The surface this binder covers is a largely hydrophobic patch of helices and loops, rimmed by polar and charged side chains. It belongs to an anti-sigma factor antagonist from Streptomycetaceae.

The target sequence: MHTLSVAITRQHDTVVLHPRGDVDHDSAPALTGVLEELDQSWRSLAVDLSSVPFMDSAGLHALLSLERRCRDRGVPLTLTGVGEQPGRLLELVGLAEFFTVAG

The starting minibinder, 94 residues long: PPYYEDYELKSENPEIRELFKQAKEIYDKFIASGNPDLIEFAFALMFAIYVGVEEPEVINLKTKEEVKEEQDNEDQKRFIELIIQIIKIAKEEQ

A model of the two together, with the target as the first chain:
Amino acid sequence: MHTLSVAITRQHDTVVLHPRGDVDHDSAPALTGVLEELDQSWRSLAVDLSSVPFMDSAGLHALLSLERRCRDRGVPLTLTGVGEQPGRLLELVGLAEFFTVAG
Amino acid sequence: PPYYEDYELKSENPEIRELFKQAKEIYDKFIASGNPDLIEFAFALMFAIYVGVEEPEVINLKTKEEVKEEQDNEDQKRFIELIIQIIKIAKEEQ
Repeated sequence: MHTLSVAITRQHDTVVLHPRGDVDHDSAPALTGVLEELDQSWRSLAVDLSSVPFMDSAGLHALLSLERRCRDRGVPLTLTGVGEQPGRLLELVGLAEFFTVAG
Repeated sequence: PPYYEDYELKSENPEIRELFKQAKEIYDKFIASGNPDLIEFAFALMFAIYVGVEEPEVINLKTKEEVKEEQDNEDQKRFIELIIQIIKIAKEEQ
């Protein structure tokens, strides 16, 4: 059993997801599944990766899934707090410029 | 575990399938090496192929050229070059 926790905070119309732990094959569904728990009032999504020290390709797939769901709703997705390993992975696969990254 | 071992390459383009075959040969070599850094590299780049064939616009080719030039290993450079070629073809098909 992988331990990934995902805290949810809200800043006006922005929902911020705070995953804590590795985002990999076993844990990624916990991250993507959190959107099913949200009401429909939010107008943007941010994912704070500052507590995510490691991601693999399943984690990337999860981020792409979140982005696709945001795009289908016409709302933006922003990544914040991207650490060294997740940042290197994004760059390696060619996704670094695809995501809006703040901070 | 590599989630894309269960993936199907979503392209019938024979040029893409040939380039994928060459990329898979390098992938298999890296898996067989037992070197964790090469294995992680191989998993990430195979993921880029599966994504880039279906949604080529999400993969930034300029960034991949830069990553290629940073590699010391000729097999790693070749792997990235194959991906660049695959994604260029997929972009042209869009």

Every structure here, and every verdict on whether binding rises, falls or holds, is computed rather than measured. Swaps are always in the binder, and each mutant builds on the running best, initially the starting design.

Would Glu40Leu/Asn60Asp be a gain or a loss for binding? Glu40, in the binder's second helix, hydrogen-bonds to target Gln85, while loop residue Asn60 pairs backbones with target Gly94. A large predicted loss. No reliable bound arrangement emerges, and the blame can't be divided between the swaps.

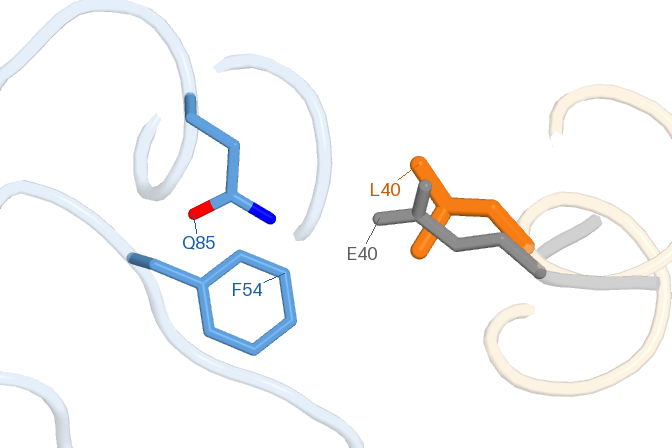
Glu40Leu on the earlier pose near Phe54 and Gln85, with the old side chain gray, the new one orange and target residues blue. Here and below, any dashes link polar atoms that lie close in one sampled model; the text counts only contacts that most of the models share.

Could you tell me whether Glu55Lys/Val58Glu improves affinity? In the binder's loop, Glu55 forms salt bridges with target Arg68 and Arg71, and Val58 rests on target Leu95 and Phe98. No, predicted affinity drops sharply, with no convincing complex. A lysine facing arginines and a charge facing greasy residues are both plausible causes.

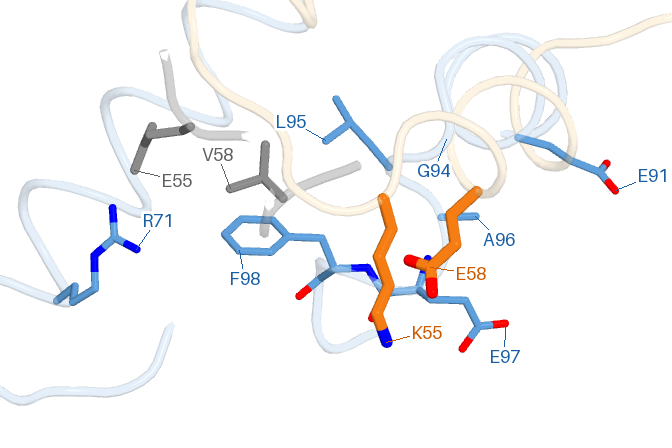
Glu55Lys/Val58Glu on the earlier pose, with target Arg71, Leu95 and Phe98.

Glu55Val alone, replacing that same partner of the arginines, makes a better binder: agree or disagree? Disagree; it is predicted to bind far worse, and its placement becomes uncertain. The salt bridges appear to be an important anchor.

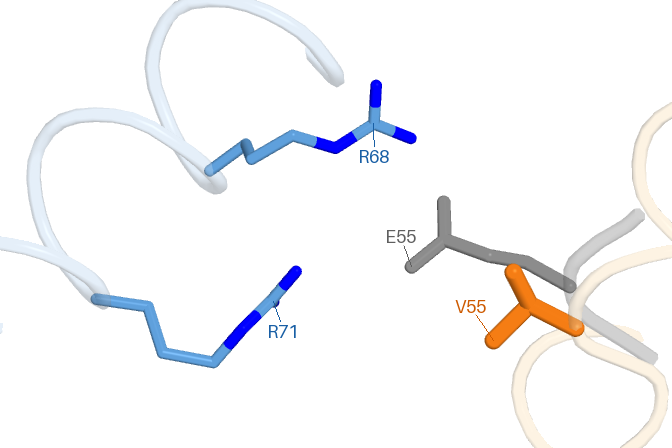
Glu55Val beside target Arg68 and Arg71.

Is Tyr3Ile/Phe47Tyr a gain or a loss? Tyr3, in the binder's opening loop, grazes target His25, Ser57 and Ala58; Phe47, in helix 2, lies against target Ser57, Leu60, His61 and Leu64. A heavy computed loss, without a dependable pose. Burying a hydroxyl at 47 may be costly, though that swap isn't tested alone.

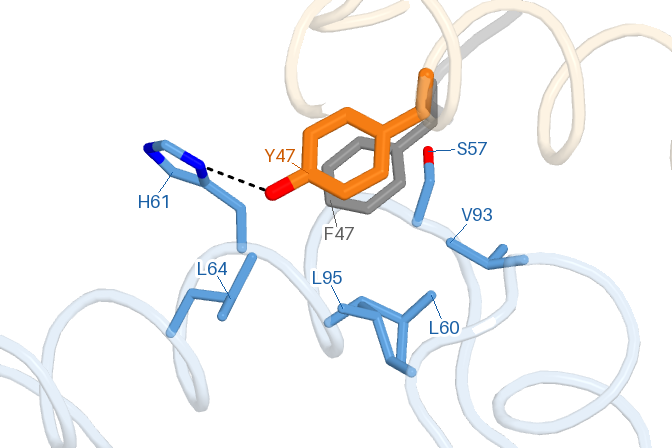
Phe47Tyr among target Ser57, Leu60, His61 and Leu64.

Does Lys64Met improve affinity? Lys64, in helix 3, hydrogen-bonds to the backbone of target Leu92. Yes, predicted affinity improves, and this becomes the running best. Methionine settles against target Val93 and Gly94, although binder Ala44 eases off Leu92. An uncharged, flexible chain probably suits this hydrophobic edge.

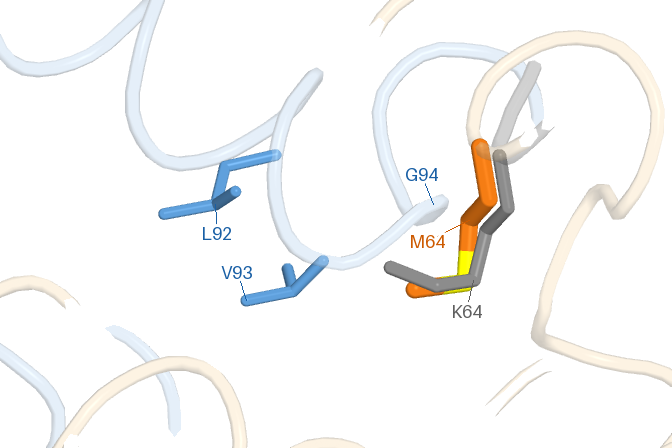
Lys64Met with target Leu92, Val93 and Gly94.

Would you agree that Ile59Val/Met64Ser beats the running best? Loop residue Ile59 touches target Gly94 and Leu95, next to Met64's contacts. Disagree; modelled binding is worse. Valine keeps only Gly94 and serine hardly reaches the target, so the shorter chains seem to sacrifice useful packing.

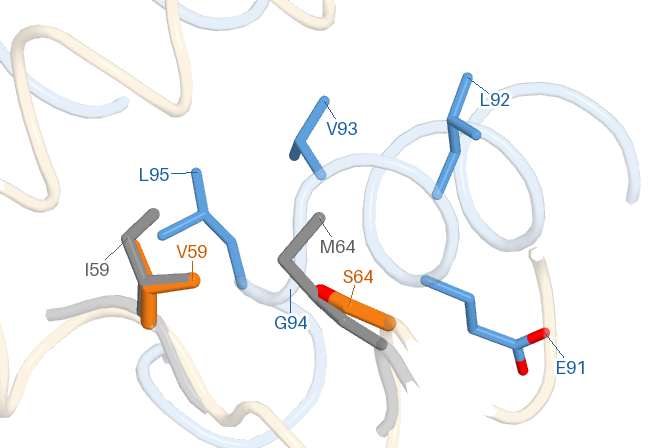
Ile59Val/Met64Ser along target Glu91 through Leu95.

Would Tyr4Ser/Asn60His be a gain or a loss? Tyr4, in the opening loop, has no lasting contact, and Asn60 makes its backbone bond to target Gly94. Neither one, by prediction, so the swaps are left behind. Histidine keeps that bond, which needs no side-chain atoms, and also touches target Glu97.

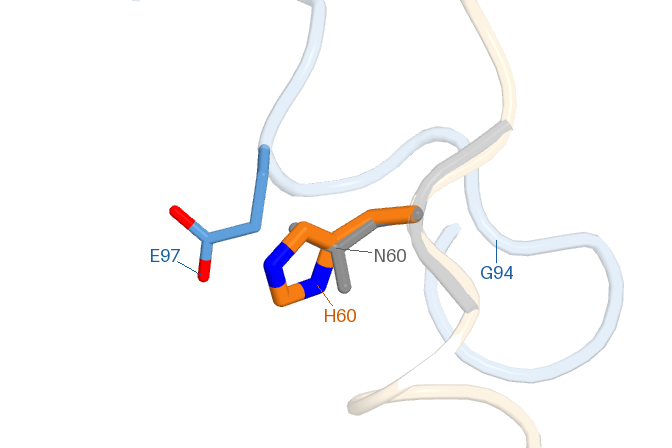
Asn60His with target Gly94 and Glu97.

Can Leu45Tyr, replacing a helix 2 contact with target Leu92, raise affinity? No, computed affinity plunges, and no trustworthy pose remains. The larger, polar-tipped ring may not fit here.

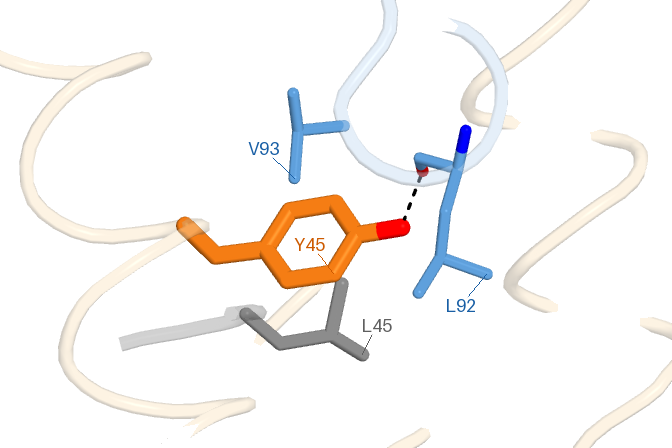
Leu45Tyr near target Leu92 and Val93.

Tyr3Pro/Phe41Leu is an improvement: agree or disagree? Tyr3 now leans on target His25, and Phe41, in helix 2, on target Leu92. Disagree; predicted binding is about equal, and the running best stands. Proline only brushes His25 and binder Phe47 loses target Ser57, but leucine still meets Leu92, suggesting that position 41 doesn't need a ring.

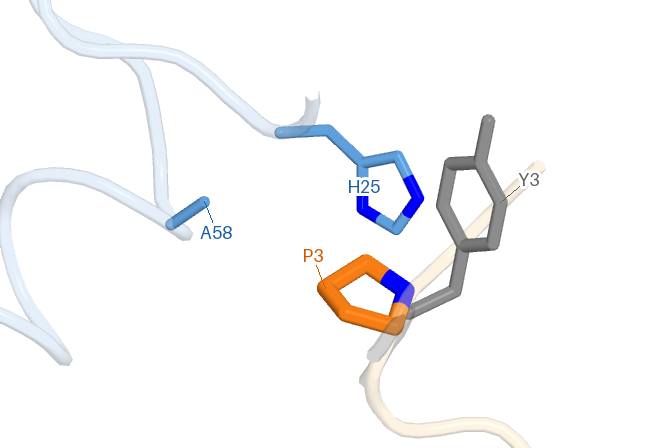
Tyr3Pro beside target His25 and Ala58.

Is Ala44Leu/Leu45Phe a gain or a loss? In helix 2, Ala44 skims target Leu89, Leu92 and Val93, while Leu45 presses on Leu92. A predicted loss. Leu44 reaches target Ser57, Leu89 and Val93, and Phe45 covers Leu92 and Val93. Yet binder Phe41, Ala48 and Met64 each lose a contact, as if the added bulk props the interface apart.

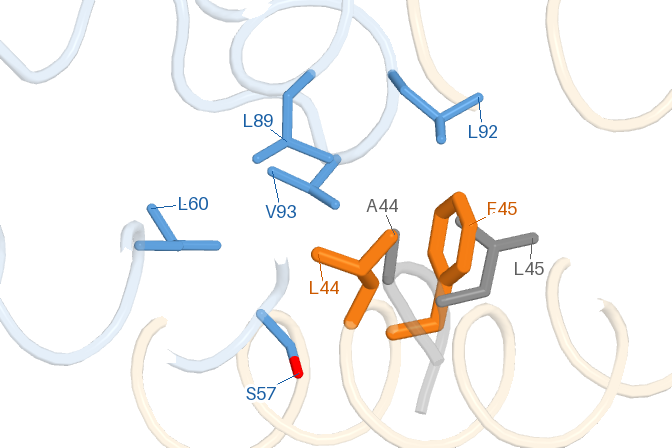
Ala44Leu/Leu45Phe facing target Ser57, Leu89, Leu92 and Val93.

Could you say whether Glu40Arg improves affinity? In the running best, Glu40 only just reaches target Phe54. No, expected affinity falls steeply. Arginine actually lies more fully against Phe54, so the contacts don't explain the result.

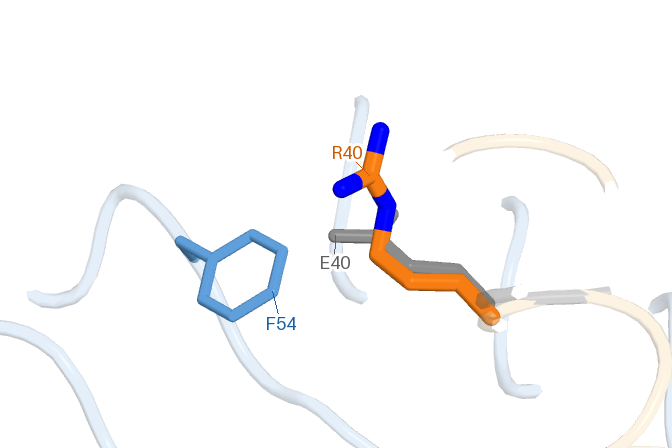
Glu40Arg next to target Phe54.

Do you agree that Glu40Asn/Phe43Arg makes a better binder? Both old residues make glancing contact from helix 2, Glu40 with target Phe54 and Phe43 with target Ser57. Agree; it is predicted to bind far better, and both swaps carry forward. Asn40 fits against target Phe54 and Asp56, while Arg43 still only grazes Ser57. Elsewhere, binder Pro1 and Tyr3 gain hydrogen bonds to target His25 and Asp56 respectively, and binder Ile80 meets target Leu92. Removing a negative charge near Asp56 may help, but this mutant can't apportion the credit.

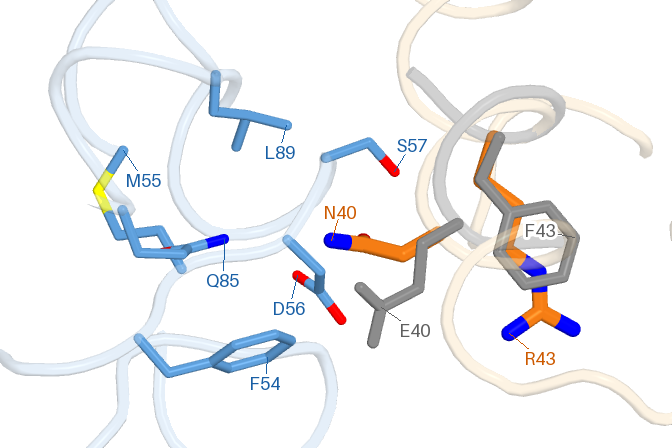
Glu40Asn/Phe43Arg with target Phe54, Asp56 and Ser57.

Would Tyr50Glu/Val58Ile be a gain or a loss? Tyr50, in helix 2, has no consistent partner, and Val58 sits on target Leu95 and Phe98. A predicted gain, and the new running best. Glu50 hydrogen-bonds to target His61, while Ile58 keeps valine's contacts and adds target Leu64. Either the polar link or the fuller packing could be responsible.

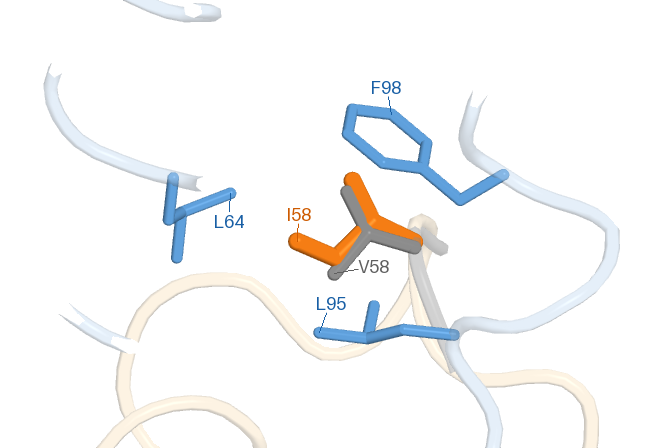
Val58Ile among target Leu64, Leu95 and Phe98.

Does Ala44Met/Ile58Leu strengthen binding? Ala44 lightly touches the central patch, and Ile58 spans target Leu64, Leu95 and Phe98. No, modelled affinity drops a long way. Met44 contacts target Asp56, Ser57, Leu89 and Leu92, but binder Tyr3 loses Asp56, Asn40 loses target Phe54, and Leu58 retains only Phe98. Crowding at 44 and a poorer shape at 58 may both contribute.

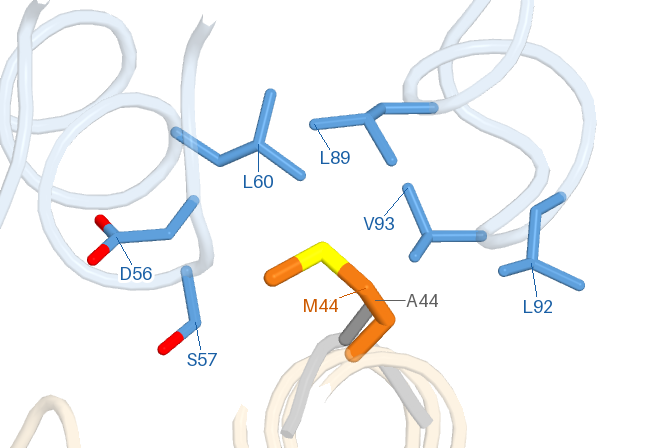
Ala44Met with target Asp56, Ser57, Leu89 and Leu92.

Asn40Glu, reverting the residue that lies against target Phe54 and Asp56, beats the running best: agree or disagree? Disagree; predicted binding is worse. Glutamate keeps only Phe54, and binder Tyr3 loses some contact with target His25 and Asp56. Repulsion from Asp56 is plausible, but since arginine also fares badly, a short, neutral side chain seems to be the preference.

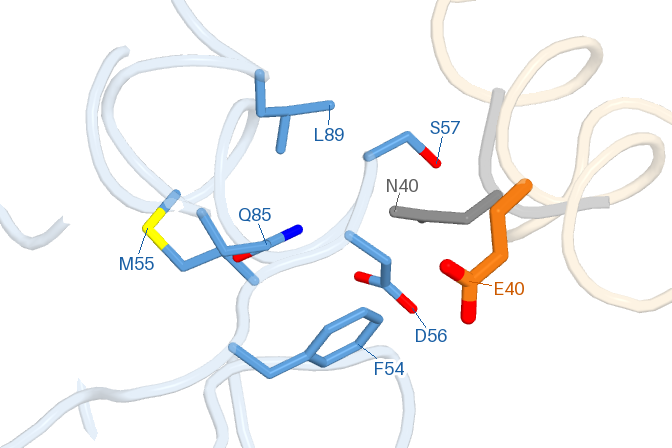
Asn40Glu near target Phe54 and Asp56.

Is Val67Met a gain or a loss? Val67, in helix 3, contacts target Glu91 and Leu92. Neither, as computed, so valine stays. Methionine adds target Arg88, which also forms a salt bridge with binder Glu70, while binder Ile59 loses target Gly94. These changes may offset each other.

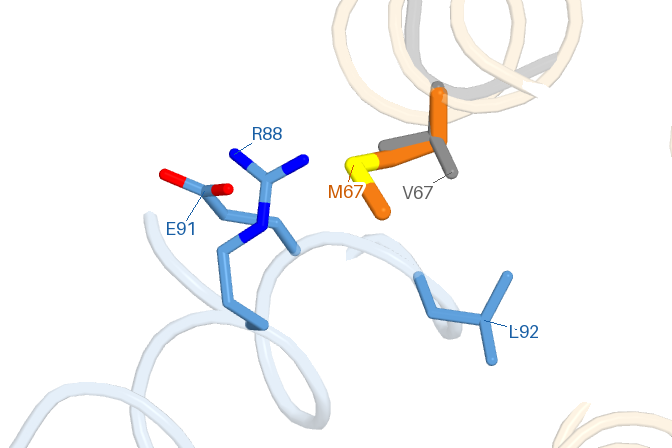
Val67Met with target Arg88, Glu91 and Leu92.

Can you tell me whether Phe47Asn/Ile59Gln improves affinity? Phe47 now nestles among target Leu60, His61, Leu64, Val93 and Leu95, and Ile59 covers target Gly94 and Leu95. No, predicted affinity collapses, leaving no credible complex. Polar amides are probably poor substitutes on such an oily surface.

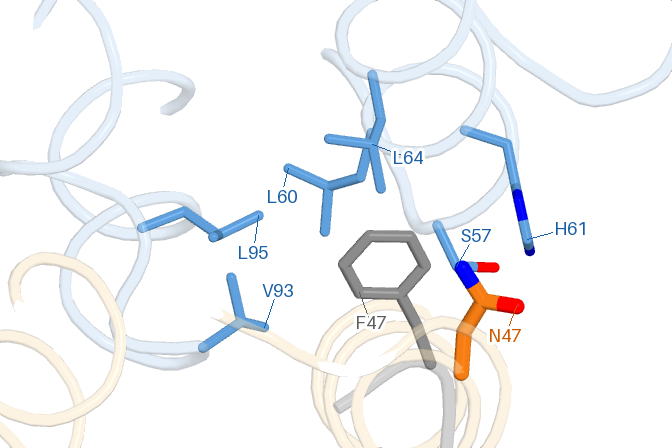
Phe47Asn on the earlier pose, amid target Leu60, His61, Leu64, Val93 and Leu95.

Would you agree that Val51Met/Met64Tyr binds better? Val51, in helix 2, touches target Leu64, and binder Met64 touches target Val93 and Gly94. Disagree; it is expected to bind worse. Met51 keeps its partner and Tyr64 hydrogen-bonds to the backbone of target Leu92 and Val93, but binder Asn40, Ile59 and Thr63 each lose a contact. The larger residues may shift the fit.

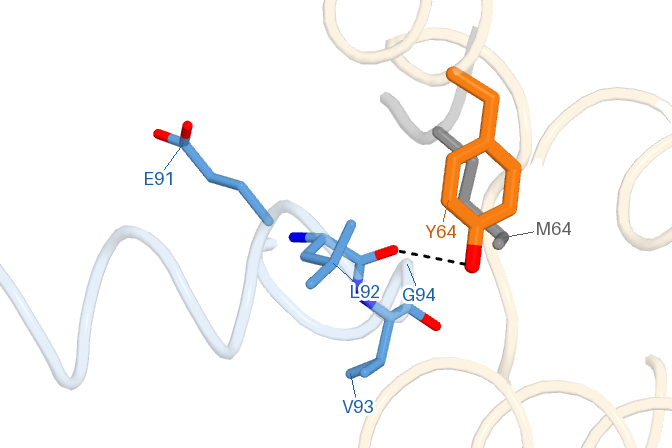
Met64Tyr along target Glu91 through Gly94.

Would Asn60Arg/Val67Lys be a gain or a loss? Asn60 now hydrogen-bonds to target Glu97 as well as Gly94, and Val67 rests on target Glu91 and Leu92. A large predicted loss, despite the nearby glutamates. With no reliable pose the cause is unclear, though lysine may sit poorly against Leu92.

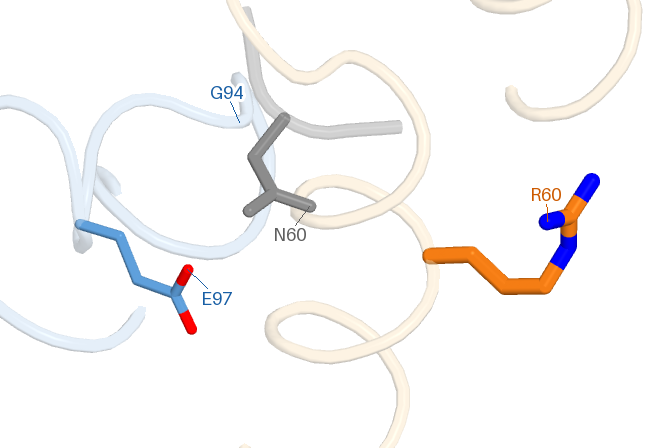
Asn60Arg on the earlier pose, with target Gly94 and Glu97.

The best design overall carries Glu40Asn/Phe43Arg/Tyr50Glu/Val58Ile/Lys64Met and is predicted to bind far better than the start.

Its sequence: PPYYEDYELKSENPEIRELFKQAKEIYDKFIASGNPDLINFARALMFAIEVGVEEPEIINLKTMEEVKEEQDNEDQKRFIELIIQIIKIAKEEQ

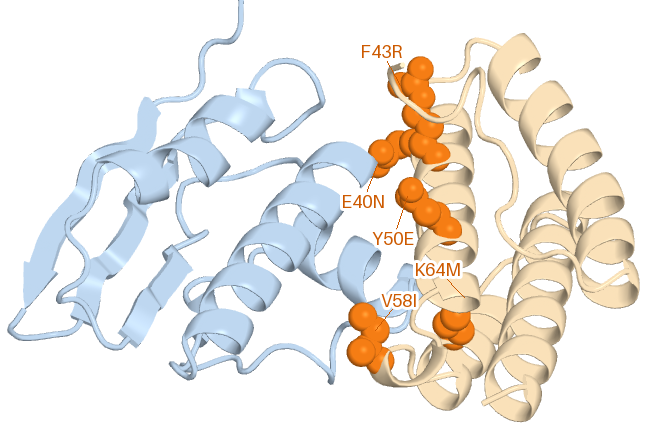
The final complex, with the target pale blue, the binder pale orange and side chains that differ from the start as orange spheres.

For this target, the predictions favor a closely fitted hydrophobic center. Binder Phe47, Val51, Ile58 and Ile59 cover the area around target Leu64 and Leu95, while binder Phe41, Leu45, Ala48, Met64 and Val67 surround target Leu92 and Val93. Leucine at 41 and methionine at 67 appear acceptable, and position 44 seems best left small.

At the rim, they favor binder Glu55 facing target Arg68 and Arg71, a short neutral amide at 40 beside target Phe54 and Asp56, and a backbone bond from 60 to target Gly94. Glutamate at 50 may help through target His61. They argue against losing the acid at 55, putting a charge at 40, enlarging 44 or 45, or bringing polar groups into the hydrophobic contacts at 47, 58 and 59.